The binder covers a loop-rich patch on peptidyl-tRNA hydrolase from Thermoplasma acidophilum, bordered by a helix and parts of the strands. Acidic side chains lie there among arginines and nonpolar groups.

Target sequence: MVKKMVIAVRKDLDMGKGKIAAQVAHAAVTCAIRSMKINRDVFNEWYDEGQRKIVVKVNDLDEIMEIKRMADSMGIVNEIVQDRGYTQVEPGTITCIGLGPDEEEKLDKITGKYKLL

Starting antibody Fv: VH: QVQLQQSGPRLVRPSQTLSLTCAISGDSITNSKYSWSWIRQSPSRGLEWLGRTLEPKYSLNYYAVSVKSRITVNPDTSRNQFTLQLNSVTPEDTALYYCARSHRVSKSGGAFAYWGQGTLVTVSS VL: QSALTQPASVSGSPGQSITISCTGTSSNIGGYNAVSWYQQHPDKAPKVLLYDVSKRPSGVSSRFSGSKSGNTASLTISGLQAEDQADYHCSSYAKDFSLVFGGGTKLTVL

Structure prediction before any mutation:
């Protein structure tokens, strides 16, 4: 089964490219660490297959929270990222959500409708 | 043009709850570019940030440690306003209270460019 | 006590330059590039002079400049004018998603 990780980034914050890259990296690390602990076999497959990551864009926090609700209902590892406020965004701002790693088909049910970043 | 209009009582008894309202016109409290704060000023402590709301629909709020146990900031998206509640007040809470807007995703670094008119609240028996 | 330390007062004569310091810690000024400066005249709300350490909003005179080194930020006012007599406040983001102010500095123009 194909495994991937999906990160959904809010576009309503007007973050610069470097900031988006840092937030996506934070989500990827946190999801990977959590999956190593609670979803080890899926993590190992994803890691060994090249750690495929897809970044999609969403309109606002409402879409982030809907993605979280669906991921929780399907038992998919997910992590909301809050920015620490070092640059560009106010401290505590929710910027993105990471999903997985998990089966591509499961993730597509949640995020398949969103456009790539 | 955004404007912040404050309202609420100017005299509060010790041990009661201080409650102030900040009504927003010219923009929406749900505008994702901004966050909304309460700040107070007194001769003894100067300016003091009390707390803010970032995501009004989800009540994502942050508070200063000094008041964290007593404060609530309540957004009301339907009325385009947000309130301050400060419980168990003492005379040390006597201050000029401001609401203010800051840019969330900006080059403004937490700067407060828009302020309410200020409300002087006295806590005494 | 304030999380950020400012001198209580400073003074200068018209035409001179003065500098107001704002000293914090690695948990605020040292860890963030989010220092703001405000001017406050009597009976008025504070007005933003600088943000992100050194950036001026539209409409603020170039006589106001800012810098930061380590845990200390500085506001410099050049070409001092009588209208500059006011209180000056600094602020910074701080740890735990908070924001802190300095104690304020009264500038007297002699």

All structures and binding outcomes here are computed, with no affinity measurements behind them. Binder residues carry HC (heavy chain) or LC (light chain), and unprefixed residues belong to the target. Numbering is sequential along each chain. The template is the best design so far, and it changes only when a variant improves on it.

## Variant 1

HC R52N/E55V/Y58N alters CDR-H2. HC R52 forms a salt bridge with E90 and a hydrogen bond to the P91 backbone, HC E55 pairs with R10, and HC Y58 lies against L61 and M65 while bonding to D62. The model returns severely impaired binding. No reliable pose emerges, plausibly because several polar anchors disappear together.

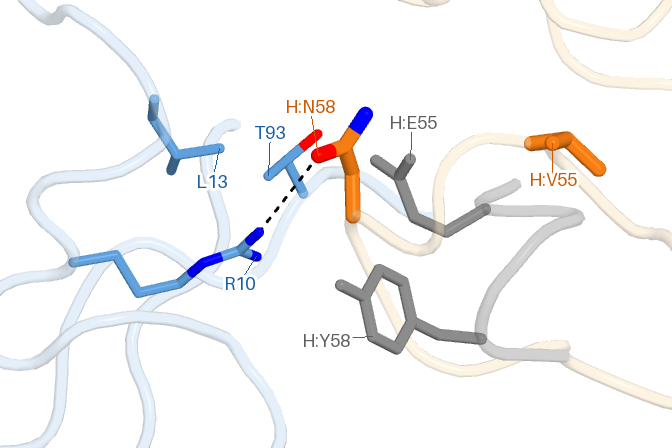
HC Y58N/E55V near target R10, L13 and T93, with the old binder overlaid on the new pose (old side chains gray, new orange, target blue). Only one of the repeated predictions is pictured each time, with dashes for its possible hydrogen bonds; only those that persist from model to model count as bonds in the text.

## Variant 2

In HC S32H/K57Y/V105Y, the original serine hydrogen-bonds to D12, the lysine pairs with D62, and the valine grazes L13, D14, Q88 and V89. The combination is expected to lower affinity. The binder's placement becomes uncertain, so lost polar bonds and crowding by the new rings both remain possible causes.

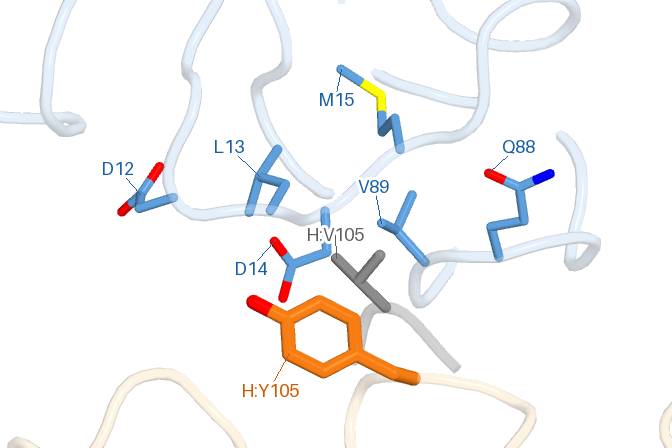
HC V105Y with target D12, L13, D14, Q88 and V89.

## Variant 3

LC Y93F removes the hydroxyl from a CDR-L3 ring resting on E90 and P91. The predicted annotation is affinity-neutral. Phenylalanine keeps both contacts, suggesting that the hydroxyl is dispensable. Elsewhere, CDR-L1 gains hydrogen bonds to Y86 and the R84 backbone, while HC S102 loses its bond to E90.

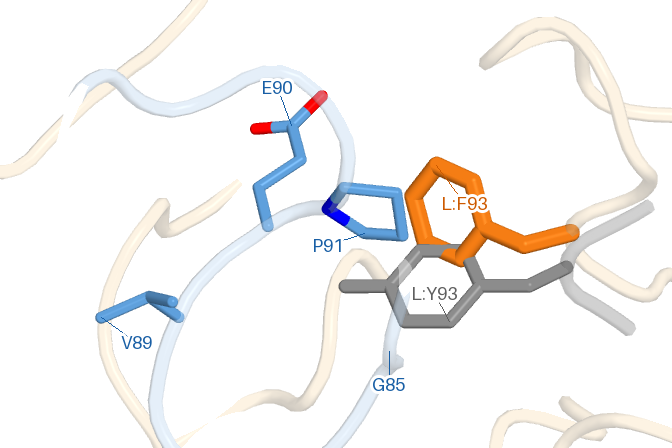
LC Y93F beside target G85, V89, E90 and P91.

## Variant 4

HC V105I enlarges the CDR-H3 valine that brushes L13 and its neighbors. Computed binding is steady. Isoleucine settles against L13 and HC R104 gains a salt bridge to E90, but HC S102 releases E90 and LC F97 leaves R84. These shifts may cancel.

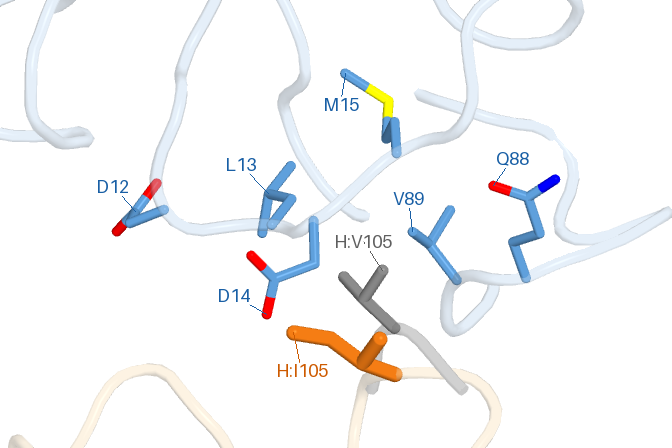
HC V105I among target L13, D14, Q88 and V89.

## Variant 5

HC K33D/E55H with LC Y93F replaces the salt-bridge partners of D14 and R10, along with the ring over E90 and P91. Model output points to probably impaired binding. HC D33 has no stable contact, and HC H55 touches L61 without pairing with R10. Since LC Y93F alone is neutral, the lost charge pairs are the likelier cost.

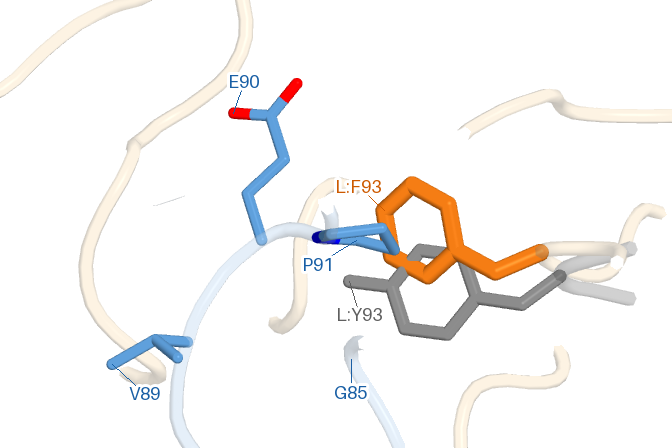
LC Y93F with target G85, V89, E90 and P91.

## Variant 6

HC S35K/R52Y/S106Q changes two side chains bonded to E90 and a serine whose backbone pairs with that of Q88. These mutations are expected to lower affinity sharply. The complex has no dependable geometry. A reasonable inference is that lysine and tyrosine cannot reproduce the close polar fit around E90.

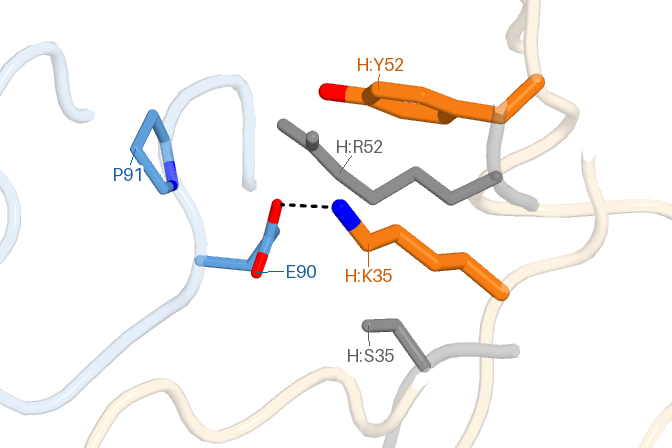
HC R52Y/S35K near target E90 and P91.

## Variant 7

HC E55L/V105Y with LC F97L replaces the partner of R10, the valine near L13, and a ring covering R84, P91 and G92. The computed annotation is strongly affinity-reducing. No trustworthy pose is available to separate the effects, though leucine at HC 55 cannot form the salt bridge.

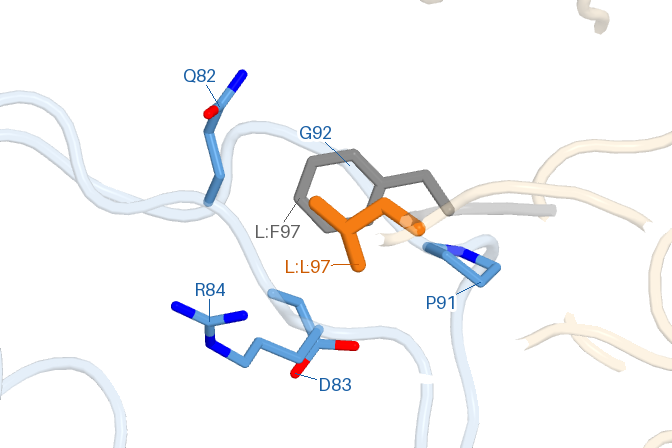
LC F97L beside target Q82, D83, R84, P91 and G92.

## Variant 8

HC L60M exchanges the CDR-H2 leucine lying against I94. Predicted binding holds level. Methionine also reaches I94, so either nonpolar chain seems adequate. The starting design remains the template.

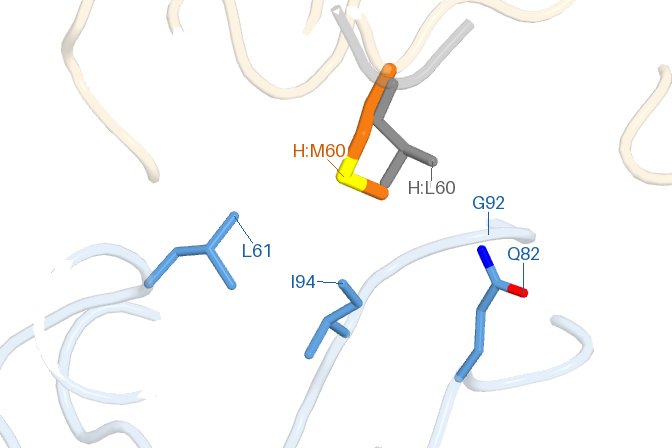
HC L60M with target L61, Q82, G92 and I94.

## Variant 9

LC Y93W puts a larger ring in place of the tyrosine on E90 and P91. The model gives improved binding, and this variant becomes the template. Tryptophan touches the same residues, so the contacts alone do not explain the gain. Its broader face may cover the proline and adjoining loop more fully.

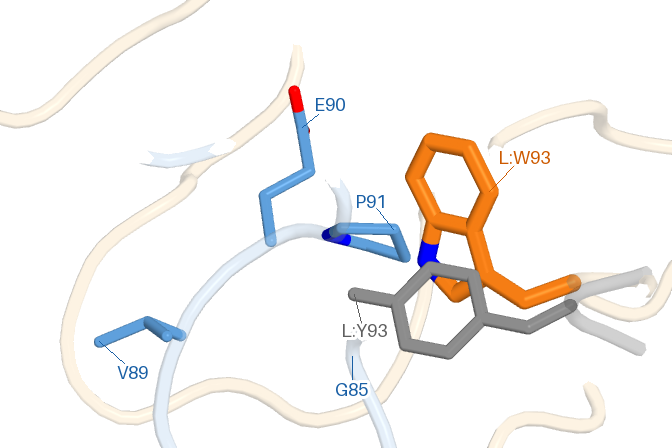
LC Y93W beside target G85, V89, E90 and P91.

## Variant 10

LC F97I swaps the ring against R84, P91 and G92 for a branched aliphatic chain. It is expected to reduce affinity. Isoleucine retains those partners, and contacts with D14 and Y86 even appear elsewhere, leaving the decline unexplained. A flat ring may simply fit this surface better.

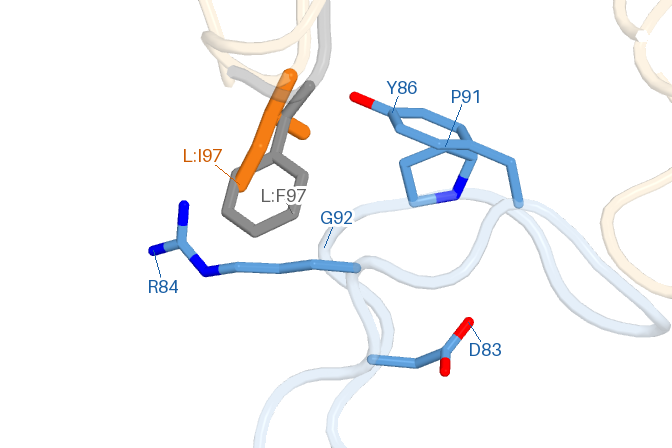
LC F97I with target D83, R84, Y86, P91 and G92.

## Variant 11

HC L54N/S106G/G109V spans CDR-H2 and CDR-H3. In the template, the leucine touches G92, the serine bonds backbone to backbone with Q88, and the glycine has no lasting contact. The predicted annotation is affinity-enhancing, and all three mutations carry forward.

HC N54 hydrogen-bonds to E90 and T93, HC V109 rests on V89 and E90, and HC G106 preserves the backbone bond. The added polar and nonpolar contacts may outweigh a lost bond between HC S102 and E90, but no single mutation can be credited.

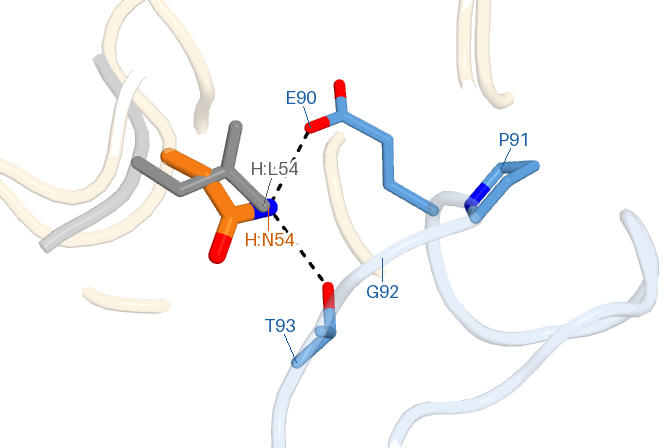
HC L54N near target E90, P91, G92 and T93.

## Variant 12

HC K33H/G106Q comes with LC N33V. In this template HC K33 only skims D14, HC G106 holds the Q88 backbone, and LC N33 touches Y86 and bonds to it through its own backbone. Modelled binding is essentially unchanged, so the template stays. Both new HC residues hydrogen-bond to D14, whereas LC V33 keeps the Y86 packing without the bond. Extra contacts evidently need not improve the prediction.

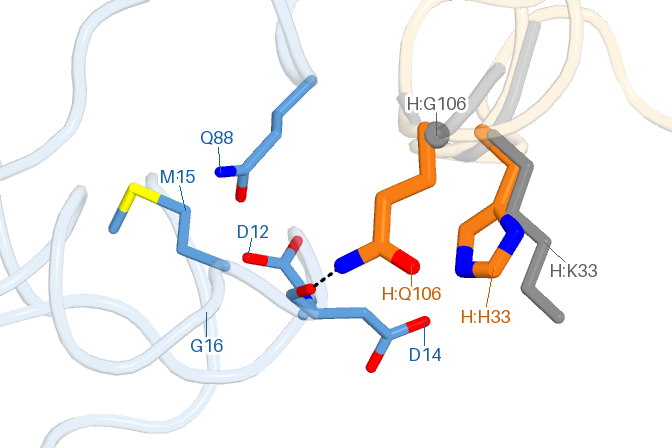
HC G106Q/K33H with target D12, D14, M15, G16 and Q88.

## Variant 13

HC N54P/G106S/S108G changes the asparagine bonded to E90 and T93, the glycine paired with Q88, and a serine with no stable partner. Model output shows greatly impaired binding. No pose is convincing. Proline is the main suspect, because it lacks the side-chain amide and constrains the backbone, while serine at HC 106 is tolerated in earlier templates.

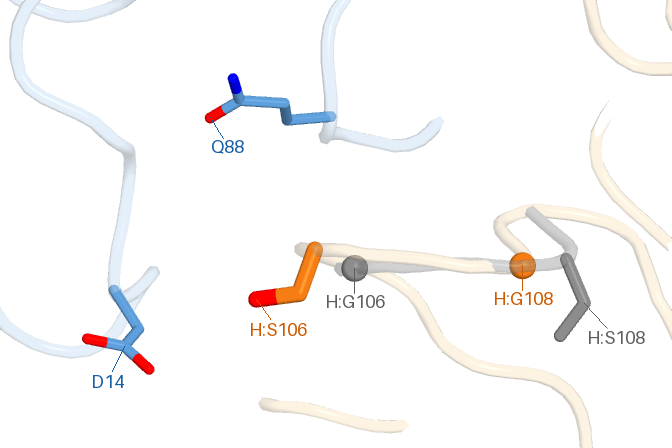
HC G106S/S108G near target D14 and Q88.

## Variant 14

HC H103N/R104K/S108G lies within CDR-H3. The histidine lightly touches E90, and the serine makes no consistent contact. The arginine lies against E90 and shares a backbone hydrogen bond with it, close to the like charge of R10. The set is expected to raise affinity substantially and becomes the template.

Contacts at these positions stay the same and offer no clear explanation. Lysine may be easier to accommodate beside R10, and the other mutations may ease the loop's conformation.

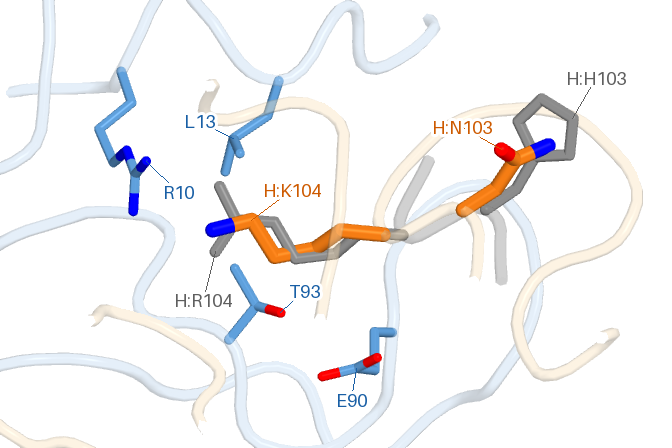
HC R104K/H103N with target R10, L13, E90 and T93.

## Variant 15

HC K104R restores arginine where lysine contacts E90 near R10. Predicted binding is lower, and lysine stays. Arginine keeps the same partners, but among shifts elsewhere HC V109 loses V89 and LC Y32 trades Y86 for G85. This isolated reversal supports a contribution from lysine itself. Both residues are positive, so size or shape probably matters.

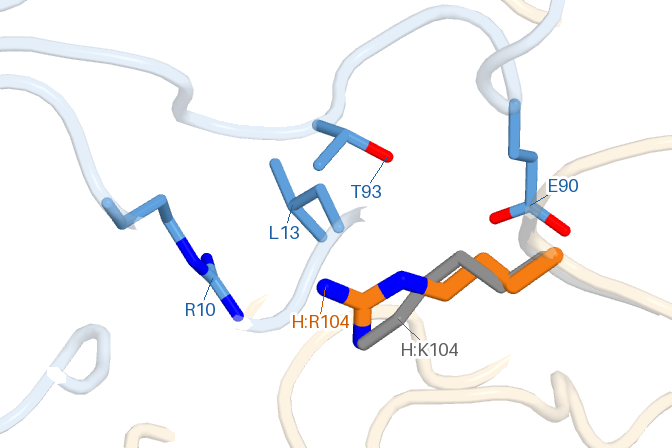
HC K104R with target R10, L13, E90 and T93.

## Variant 16

HC N54H/Y58M/V105Y replaces the asparagine bonded to E90 and T93, the tyrosine on L61, D62 and M65, and the valine now against L13. The model indicates heavily impaired binding, and the template is kept.

HC H54 retains the hydrogen bonds, HC M58 loses D62, and HC Y105 spreads across D12, L13 and V89. Meanwhile, HC S32 and HC K33 lose their bonds to D12 and D14. The bulky tyrosine may displace CDR-H1, which would fit variants 2 and 7, although it is never tested alone.

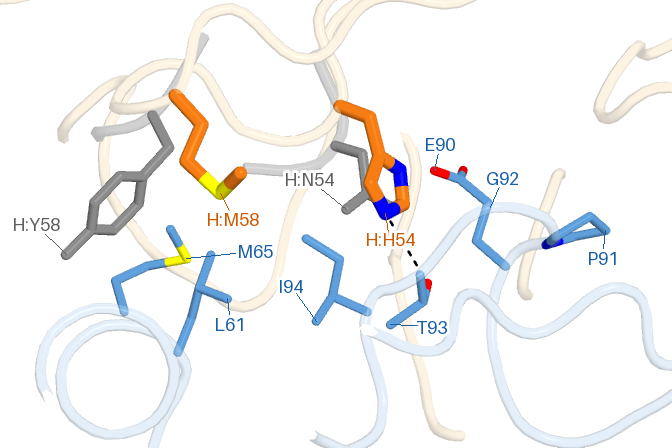
HC N54H/Y58M with target L61, M65, E90, G92, T93 and I94.

## What the target favors

The best design is variant 14, predicted to bind far better than the start. It carries HC L54N/H103N/R104K/S106G/S108G/G109V and LC Y93W.

Final Fv: VH: QVQLQQSGPRLVRPSQTLSLTCAISGDSITNSKYSWSWIRQSPSRGLEWLGRTNEPKYSLNYYAVSVKSRITVNPDTSRNQFTLQLNSVTPEDTALYYCARSNKVGKGVGAFAYWGQGTLVTVSS VL: QSALTQPASVSGSPGQSITISCTGTSSNIGGYNAVSWYQQHPDKAPKVLLYDVSKRPSGVSSRFSGSKSGNTASLTISGLQAEDQADYHCSSWAKDFSLVFGGGTKLTVL

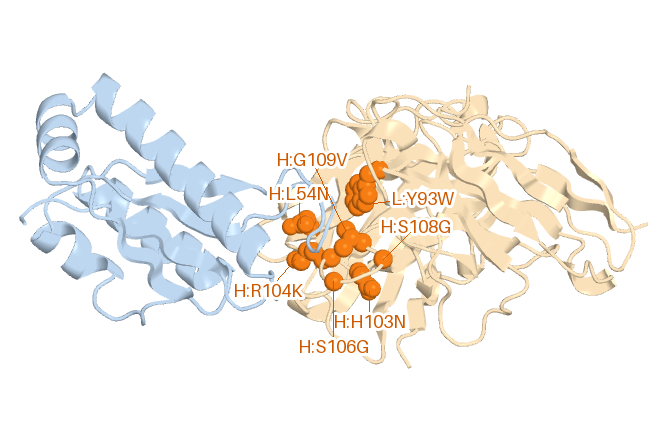
The whole final complex, with the target pale blue, the binder pale orange, and side chains that differ from the start as orange spheres.

The predictions favor a binder that surrounds target E90 with hydrogen-bond donors, here HC S35, HC R52 and HC N54, with nonpolar HC V109 alongside. CDR-H3 holds the same loop through backbone bonds at HC 104, where lysine is preferred to arginine, and at HC 106, which appears more permissive. Aromatic faces suit P91: tryptophan does best among the rings tried at LC 93, and phenylalanine outperforms isoleucine at LC 97.

Around this center, the favored designs match charges, with HC E55 facing R10, HC K57 facing D62 and HC K33 facing D14. They also keep HC S32 bonded to D12 and HC Y58 against the helix. Medium-sized nonpolar chains suffice at HC 60 and HC 105.

The predictions argue against replacing HC R52, HC E55 or HC Y58, and against proline at HC 54 or tyrosine at HC 105, though each of these warnings rests on combined mutations.